# Side-chain replacements in a minibinder against a DUF3846 protein

The target is a DUF3846 domain-containing protein from Bacillota.

Target sequence: MKILRVEPEKSPEIVDMDGTLEALQAAVGGYIEAVYPFDDPVAIVCNDDGKFNGMRPNRAIYDADGEIMDIIAGTFLIVGLDEDNFAELSDEMAAKYVALFGTPEAFLRSGDRILVFPMGPDPDVCPF

Starting minibinder: SRRRYRRILRRLRRLLRELIQLIRDYIAEYGDDPEGANFTVEFSFPEGDVSFARKVDDDENEHAEEDAEFADAVDNYRDQLEELRDILRRDFR

The predicted pose of the binder on its target:
Amino acid sequence: MKILRVEPEKSPEIVDMDGTLEALQAAVGGYIEAVYPFDDPVAIVCNDDGKFNGMRPNRAIYDADGEIMDIIAGTFLIVGLDEDNFAELSDEMAAKYVALFGTPEAFLRSGDRILVFPMGPDPDVCPF
Amino acid sequence: SRRRYRRILRRLRRLLRELIQLIRDYIAEYGDDPEGANFTVEFSFPEGDVSFARKVDDDENEHAEEDAEFADAVDNYRDQLEELRDILRRDFR
Repeated sequence: MKILRVEPEKSPEIVDMDGTLEALQAAVGGYIEAVYPFDDPVAIVCNDDGKFNGMRPNRAIYDADGEIMDIIAGTFLIVGLDEDNFAELSDEMAAKYVALFGTPEAFLRSGDRILVFPMGPDPDVCPF
Repeated sequence: SRRRYRRILRRLRRLLRELIQLIRDYIAEYGDDPEGANFTVEFSFPEGDVSFARKVDDDENEHAEEDAEFADAVDNYRDQLEELRDILRRDFR
């Protein structure tokens, strides 16, 4: 099953893996949670305890106004949806979410504030 | 313009690296103490994580003056980083 794997501080990777519960749990390092922040036929599969078990922050999810809607901790997956079932990620969706999550992010927590910064490709090497 | 975007992003990355080094250097010289801390900074960065915690206004803190200066320096970096992030969001989304 083709999926997108997003690890903290790394570029996204297209991988082929088993779609079994055991494989998904191994990929995220524990029990899984599925969230649906996008209008596309895709889901985020992430660790259901990631924010509470000390996993490092990975990517922020932004709403239409550009405000942070969620911060996903640890490795997460983008999987396709066929109705309500996890399915193979289409080539179109893979390309879209590779671009969306292409820039690793740095997180600065100071007191009650969280600031998120792009830490993607070196601007001297990769023109915008 | 693409050139202005690259310049702002380079400055942002430079300030982030300076901040992480400031935190690392401070911990190396003075240590940290998470017990009862009222000042914390945690930074997750591709080159590694740093975290600092201390009760900076404690009368029993033997590094009270140094901690206050460190906290001010962290705050100054944070303000500059926030300004650059806001420019990137506003002008280049």

Every structure and outcome here is a computed prediction, and none rests on measurement.

## The paired strands

The first variant makes the replacement S44F in the binder's first strand, where Ser44 touches target Pro57 and hydrogen-bonds, backbone to backbone, with target Phe107. Introducing S44F is predicted to raise binding. The new residue keeps both contacts and also lies against target Arg56 and Phe107, probably covering surface that serine is too small to reach. This becomes the working design.

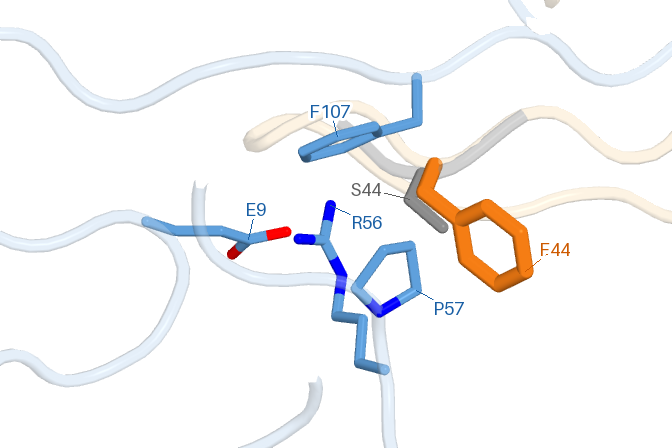
S44F with the old side chain in gray, the new one in orange, and target Glu9, Arg56, Pro57 and Phe107 in blue. Each close-up shows one of several predicted models, with close polar atoms joined by dashes; a bond that most other predictions lack is treated as absent in the text.

F43Y adds a hydroxyl to the binder's neighboring Phe43, which rests on target Leu108. In the model, this variant engages the target more strongly than the working design does. Tyr43 also reaches target Ala106, and the binder's first helix picks up target Pro123, Asp124 and Cys126. Other contacts lapse, so the source of the gain is unclear. F43Y is carried forward.

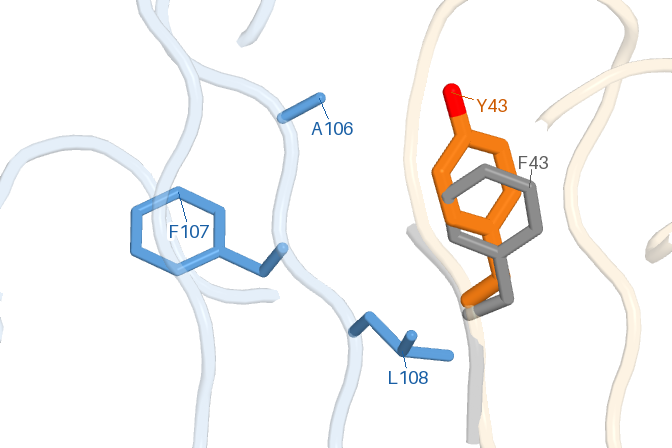
F43Y beside target Ala106, Phe107 and Leu108.

## The helices and their neighbors

R78Q alters the binder's second helix, where Arg78 hydrogen-bonds to target Ser110 and lies against the like-charged target Arg113. The prediction is that R78Q leaves affinity far lower. Gln78 holds no lasting contact, the binder shifts, and its Leu19 leaves target Leu108. Glutamine seems to offer nothing in place of arginine's packing, and the replacement is dropped.

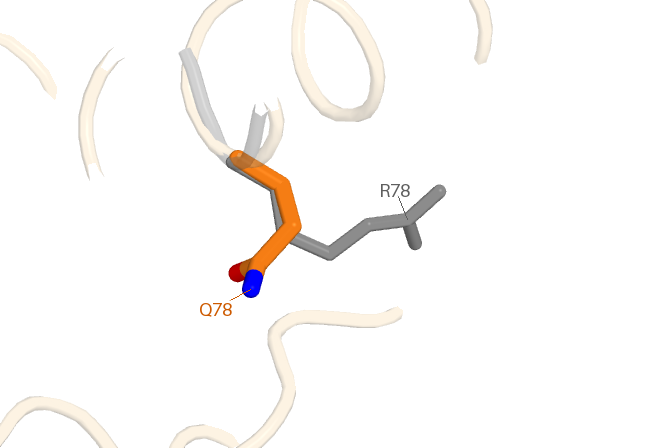
R78Q, with the old binder superimposed on the new pose.

Y5A, R6G and R85K come together, replacing binder residues that touch target Cys126, Asp124 and Phe117, respectively. Next to the working design, this variant is expected to bind far worse. Ala5 and Gly6 lose touch with the target, while Lys85 moves to target Val116 and hydrogen-bonds to its backbone. Lost packing and glycine's tendency to loosen helices may both contribute, but the effects cannot be separated. None is kept.

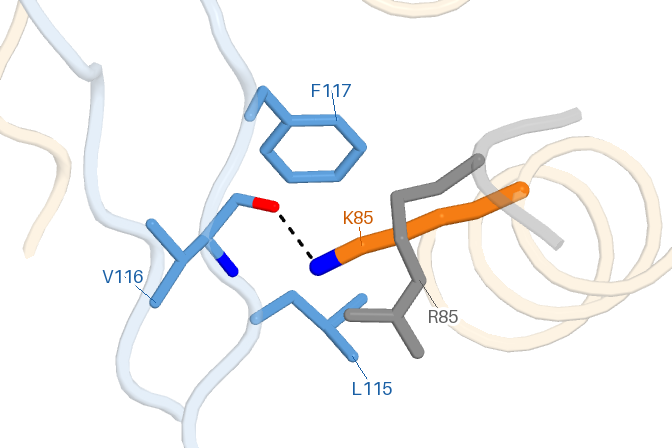
R85K near target Leu115, Val116 and Phe117.

L81K puts a charge where binder Leu81 meets target Phe117. As a variant of the working design, it is a far weaker binder in the prediction. Lys81 finds no steady partner, and the binder sits differently on the target. Burying a charge against an aromatic patch is probably too costly, so Leu81 stays.

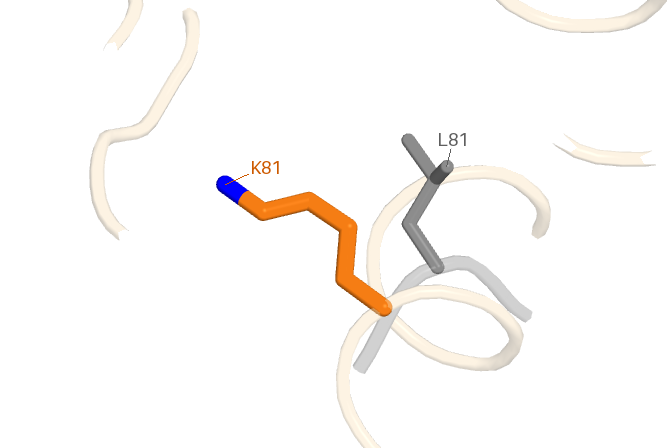
L81K, with the old binder overlaid on the new pose.

The next variant combines R2E, L16K and E42H. In the binder, Arg2 has no regular contact, Leu16 touches target Met119, and Glu42 holds target Arg109 through a backbone hydrogen bond and a salt bridge. Introducing the three is predicted to lower binding sharply. No reliable arrangement of the complex emerges, so there are no new contacts to read. Charging a nonpolar site and removing a salt bridge are both plausible causes, and the set is discarded.

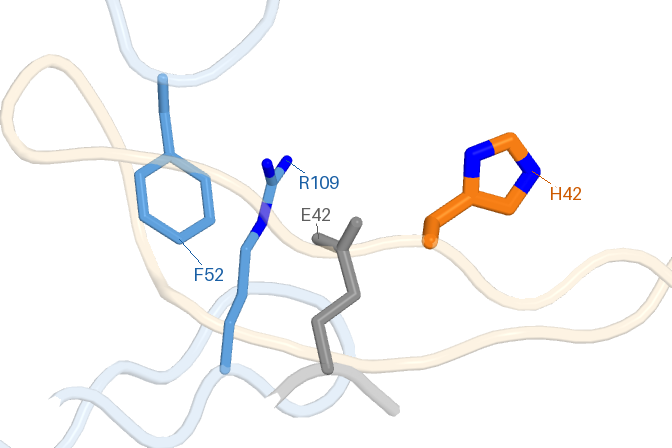
E42H, with the variant placed on the earlier design's pose near target Phe52 and Arg109.

## Along the first strand

F45T takes the ring from binder Phe45, which touches target Glu9, Pro104, Glu105, Ala106 and Met119. The modelled variant engages the target much less strongly than the working design does. Thr45 retains only target Ala106, and binder Tyr5 and Arg6 lose their contacts. In this setting, the ring's packing appears to go uncompensated, and Phe45 is retained.

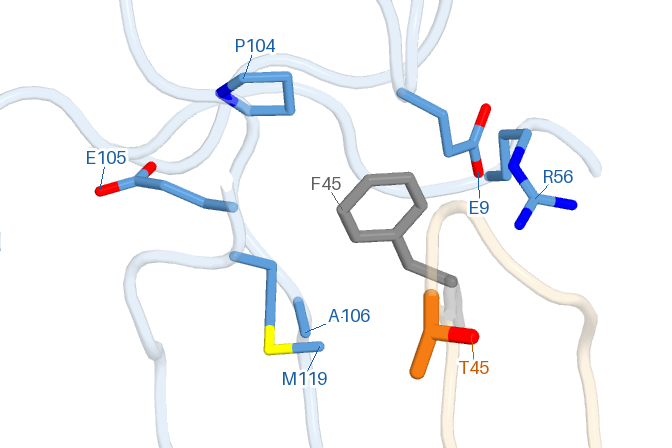
F45T among target Glu9, Arg56, Pro104, Glu105, Ala106 and Met119.

F45T returns with Y5R and R78V, which also replace binder Tyr5, against target Cys126, and binder Arg78, against target Ser110 and Arg113. It would seem that this combination leaves predicted affinity lower. Thr45 only grazes the target, though Arg5 hydrogen-bonds to the backbone of target Asp124. Val78 touches target Arg113, which now forms a salt bridge with binder Asp79. These gains may explain why the loss is milder than with F45T alone. The working design is unchanged.

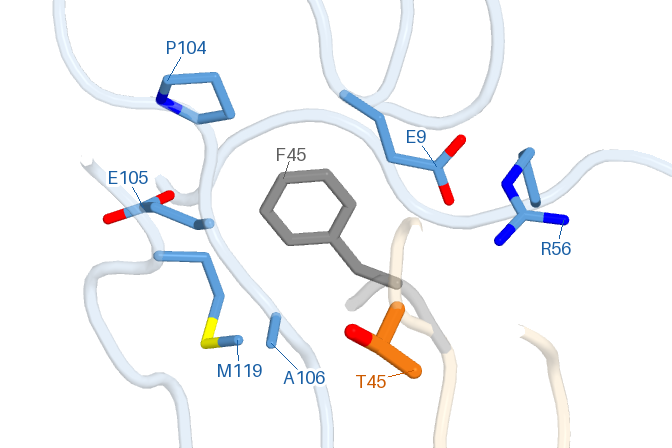
F45T in the combined variant, with target Glu9, Arg56, Pro104, Glu105, Ala106 and Met119.

F44N puts a small amide where binder Phe44 covers target Arg56 and Pro57 and pairs with the backbone of target Phe107. Next to the working design, this variant is computed to bind far worse. Asn44 keeps no stable contact, even through its backbone, and the binder adopts another pose. The ring, which stays, probably helps hold the strands together.

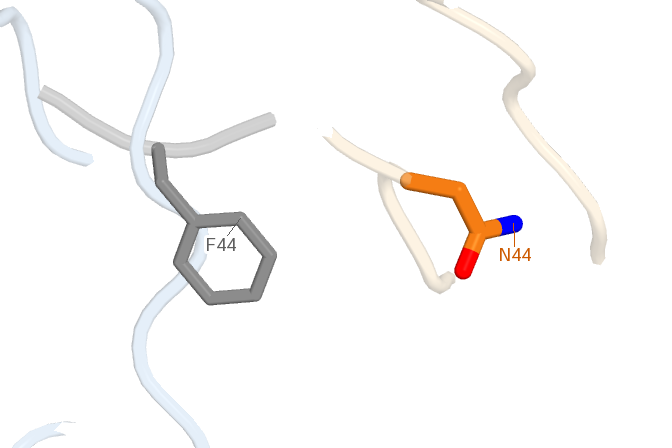
F44N, with the old binder aligned to the new pose.

Y43V shrinks binder Tyr43, which lies on target Ala106 and Leu108. As a variant of the working design, it is predicted to be a stronger binder. Val43 merely brushes the target, but binder Phe44 regains its packing against target Phe107, binder Leu16 returns to target Phe117, and binder Arg13 hydrogen-bonds to the backbone of target Met119. Valine favors strands and may let its neighbors settle; since tyrosine also improved on phenylalanine, size alone is no explanation. Y43V is adopted.

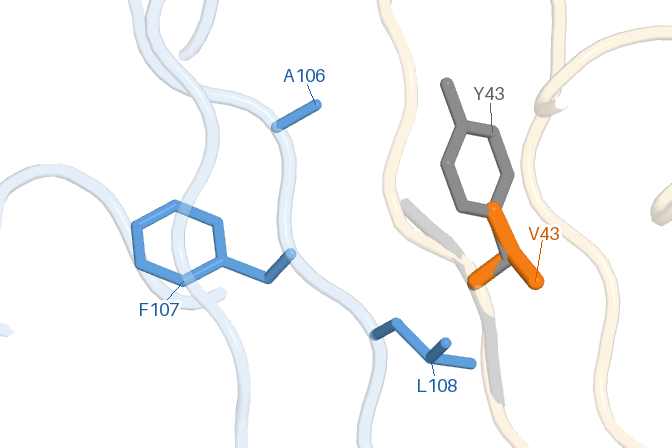
Y43V beside target Ala106, Phe107 and Leu108.

## Around target Phe117 and Arg56

D49H, L81K and R93L arrive together. Binder Asp49 forms a salt bridge with target Arg56 near target Glu9, binder Leu81 meets target Phe117, and binder Arg93 has no steady partner. Introducing this set is expected to lower binding. The salt bridge disappears, the binder shifts, Lys81 only skims target Tyr62 and Val116, and Leu93 stays unengaged. This agrees with L81K alone, though D49H may contribute. All three are set aside.

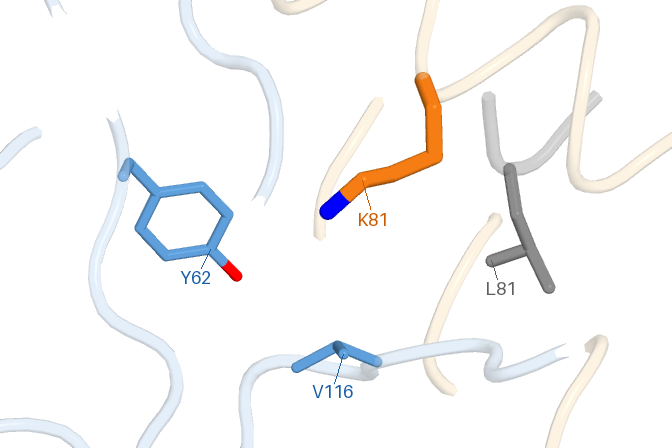
L81K near target Tyr62 and Val116, with the old binder overlaid on the new pose.

L12F enlarges binder Leu12, which leans on target Phe117 from the first helix. In the model, the variant engages the target less strongly than the working design does. Phe12 keeps that contact, but binder Leu16 loses its own with the same ring, and binder Arg13 loses its hydrogen bond. The extra bulk probably crowds the site, and L12F is not kept.

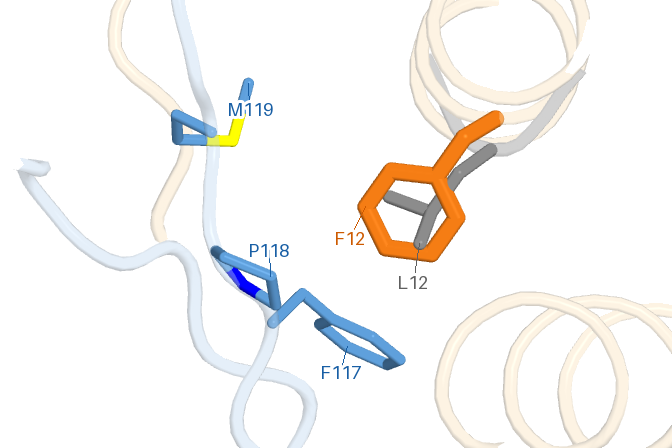
L12F against target Phe117, Pro118 and Met119.

F44Y modifies the binder ring that covers target Arg56, Pro57 and Phe107. It would seem to leave computed affinity about where it was. Tyr44 preserves the packing and the backbone hydrogen bond, suggesting that the ring matters and the hydroxyl adds little. The working design keeps Phe44.

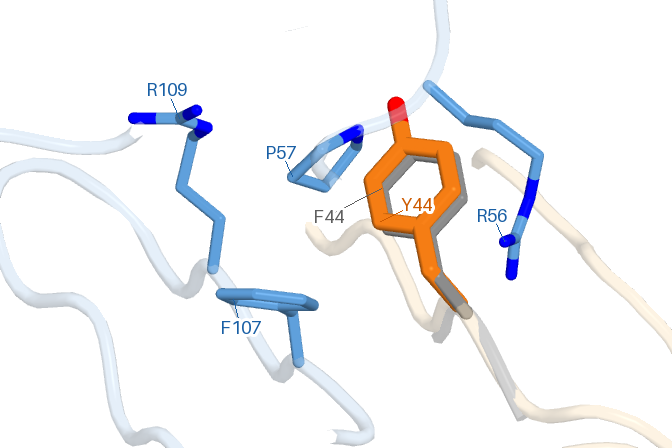
F44Y with target Arg56, Pro57, Phe107 and Arg109.

D49N, V74P and R93H replace binder Asp49, the salt-bridge partner of target Arg56, and two binder residues without lasting contacts. Next to the working design, this variant is predicted to bind far worse. The binder cannot be placed with confidence. Proline may disrupt its second helix, and asparagine cannot form the salt bridge, but neither effect is isolated. Nothing is carried forward.

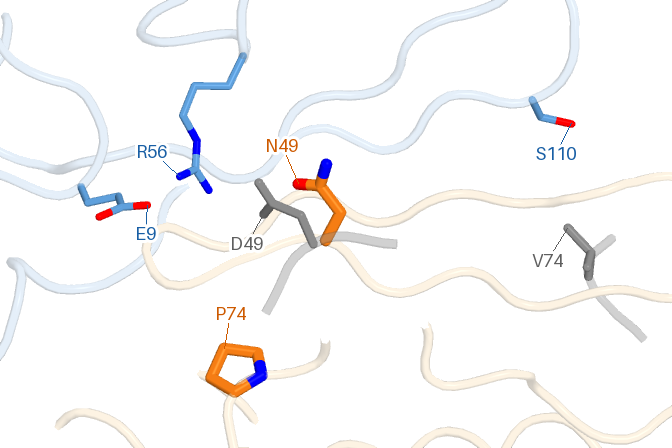
D49N and V74P, with target Glu9, Arg56 and Ser110.

## Across the target's hairpin

L12V, F45S and R78V each shorten a binder side chain. Leu12 touches target Phe117, Phe45 now touches only target Met119, and Arg78 meets target Leu108, Ser110 and Leu115, close to target Arg113. As a variant of the working design, the combination is a stronger binder in the prediction. Val12 contacts target Phe117 and Met119, Ser45 hardly reaches the target, and Val78 nestles against target Leu108, Ser110 and Arg113. Binder Asp79 gains a salt bridge with target Arg113, and binder Leu81 reaches target Leu108. Val78 plausibly supplies packing that glutamine did not while removing arginine's repulsion, and Phe45 has less to lose than before. No single replacement can take the credit, and all three are adopted.

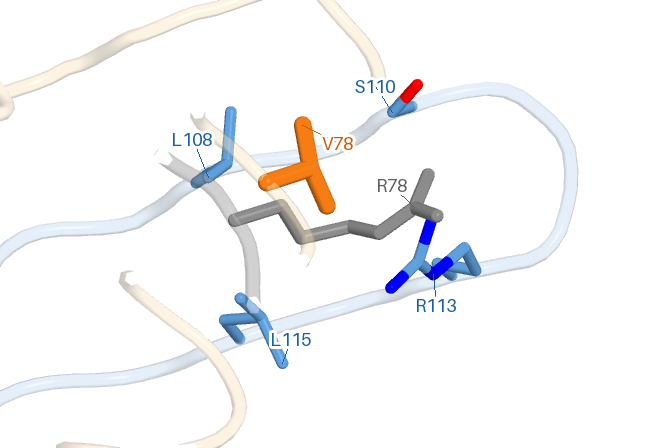
R78V among target Leu108, Ser110, Arg113 and Leu115.

E82R reverses the charge of binder Glu82, which forms a salt bridge with target Arg113 and touches target Leu115. Introducing it is predicted to leave binding essentially intact. Arg82 keeps the nonpolar contact but faces a like charge, so this salt bridge seems dispensable, perhaps because binder Asp79 shares the same partner. Glu82 stays.

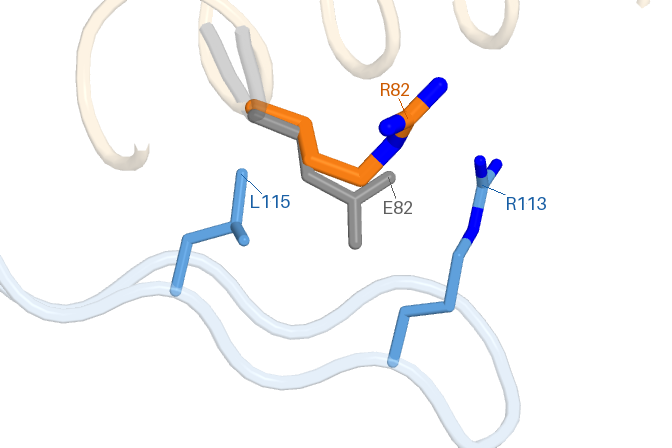
E82R beside target Arg113 and Leu115.

R85E reverses the charge of binder Arg85, which rests on target Phe117. The modelled variant engages the target about as strongly as the working design does. Glu85 touches target Leu115 and Phe117 and hydrogen-bonds to the backbone of target Val116, suggesting that the sign of the charge matters little here. Arg85 is retained.

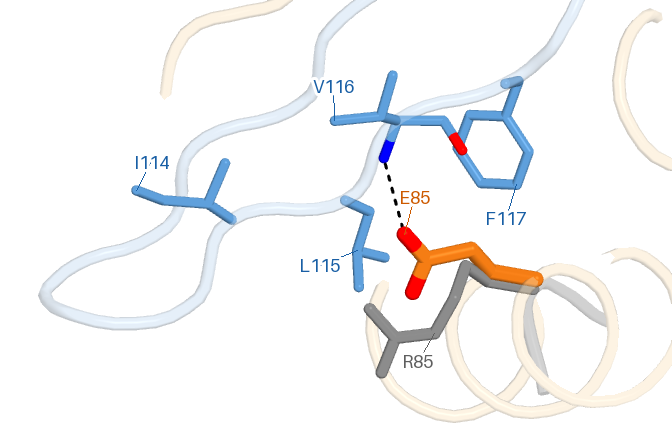
R85E with target Ile114, Leu115, Val116 and Phe117.

## The whole interface

The best design carries L12V, F43V, S44F, F45S and R78V relative to the start. It is predicted to bind far better than the starting minibinder, with a confidently modelled interface.

Final sequence: SRRRYRRILRRVRRLLRELIQLIRDYIAEYGDDPEGANFTVEVFSPEGDVSFARKVDDDENEHAEEDAEFADAVDNYVDQLEELRDILRRDFR

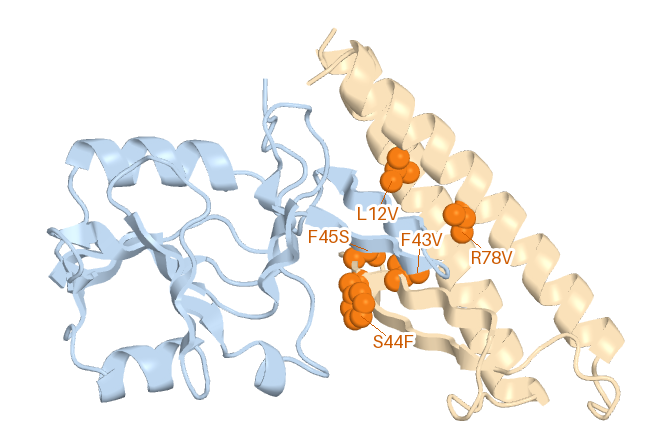
The final complex, with the target in pale blue, the binder in pale orange and side chains that differ from the start as orange spheres.

The predictions favor a binder strand whose Thr40, Glu42 and Phe44 pair with the backbones of target Gly111, Arg109 and Phe107. Binder position 44 does best with an aromatic ring over target Arg56 and Pro57, while valine suits position 43. From the helices, the predictions favor aliphatic side chains against target Leu108, Phe117 and Met119, as in Leu19, Leu81 and the jointly introduced Val12 and Val78. Salt bridges border this core, linking binder Glu42 to target Arg109, binder Asp49 to target Arg56, and binder Asp79 to target Arg113. Binder positions 82 and 85 each tolerate either charge.

The predictions disfavor a small polar residue at binder position 44, lysine at 81, phenylalanine at 12, glutamine at 78 and, less certainly, glycine or proline within the helices. A small residue at 45 is favored only as serine alongside Val12, Val43 and Val78, so that position is best judged together with the packing around it.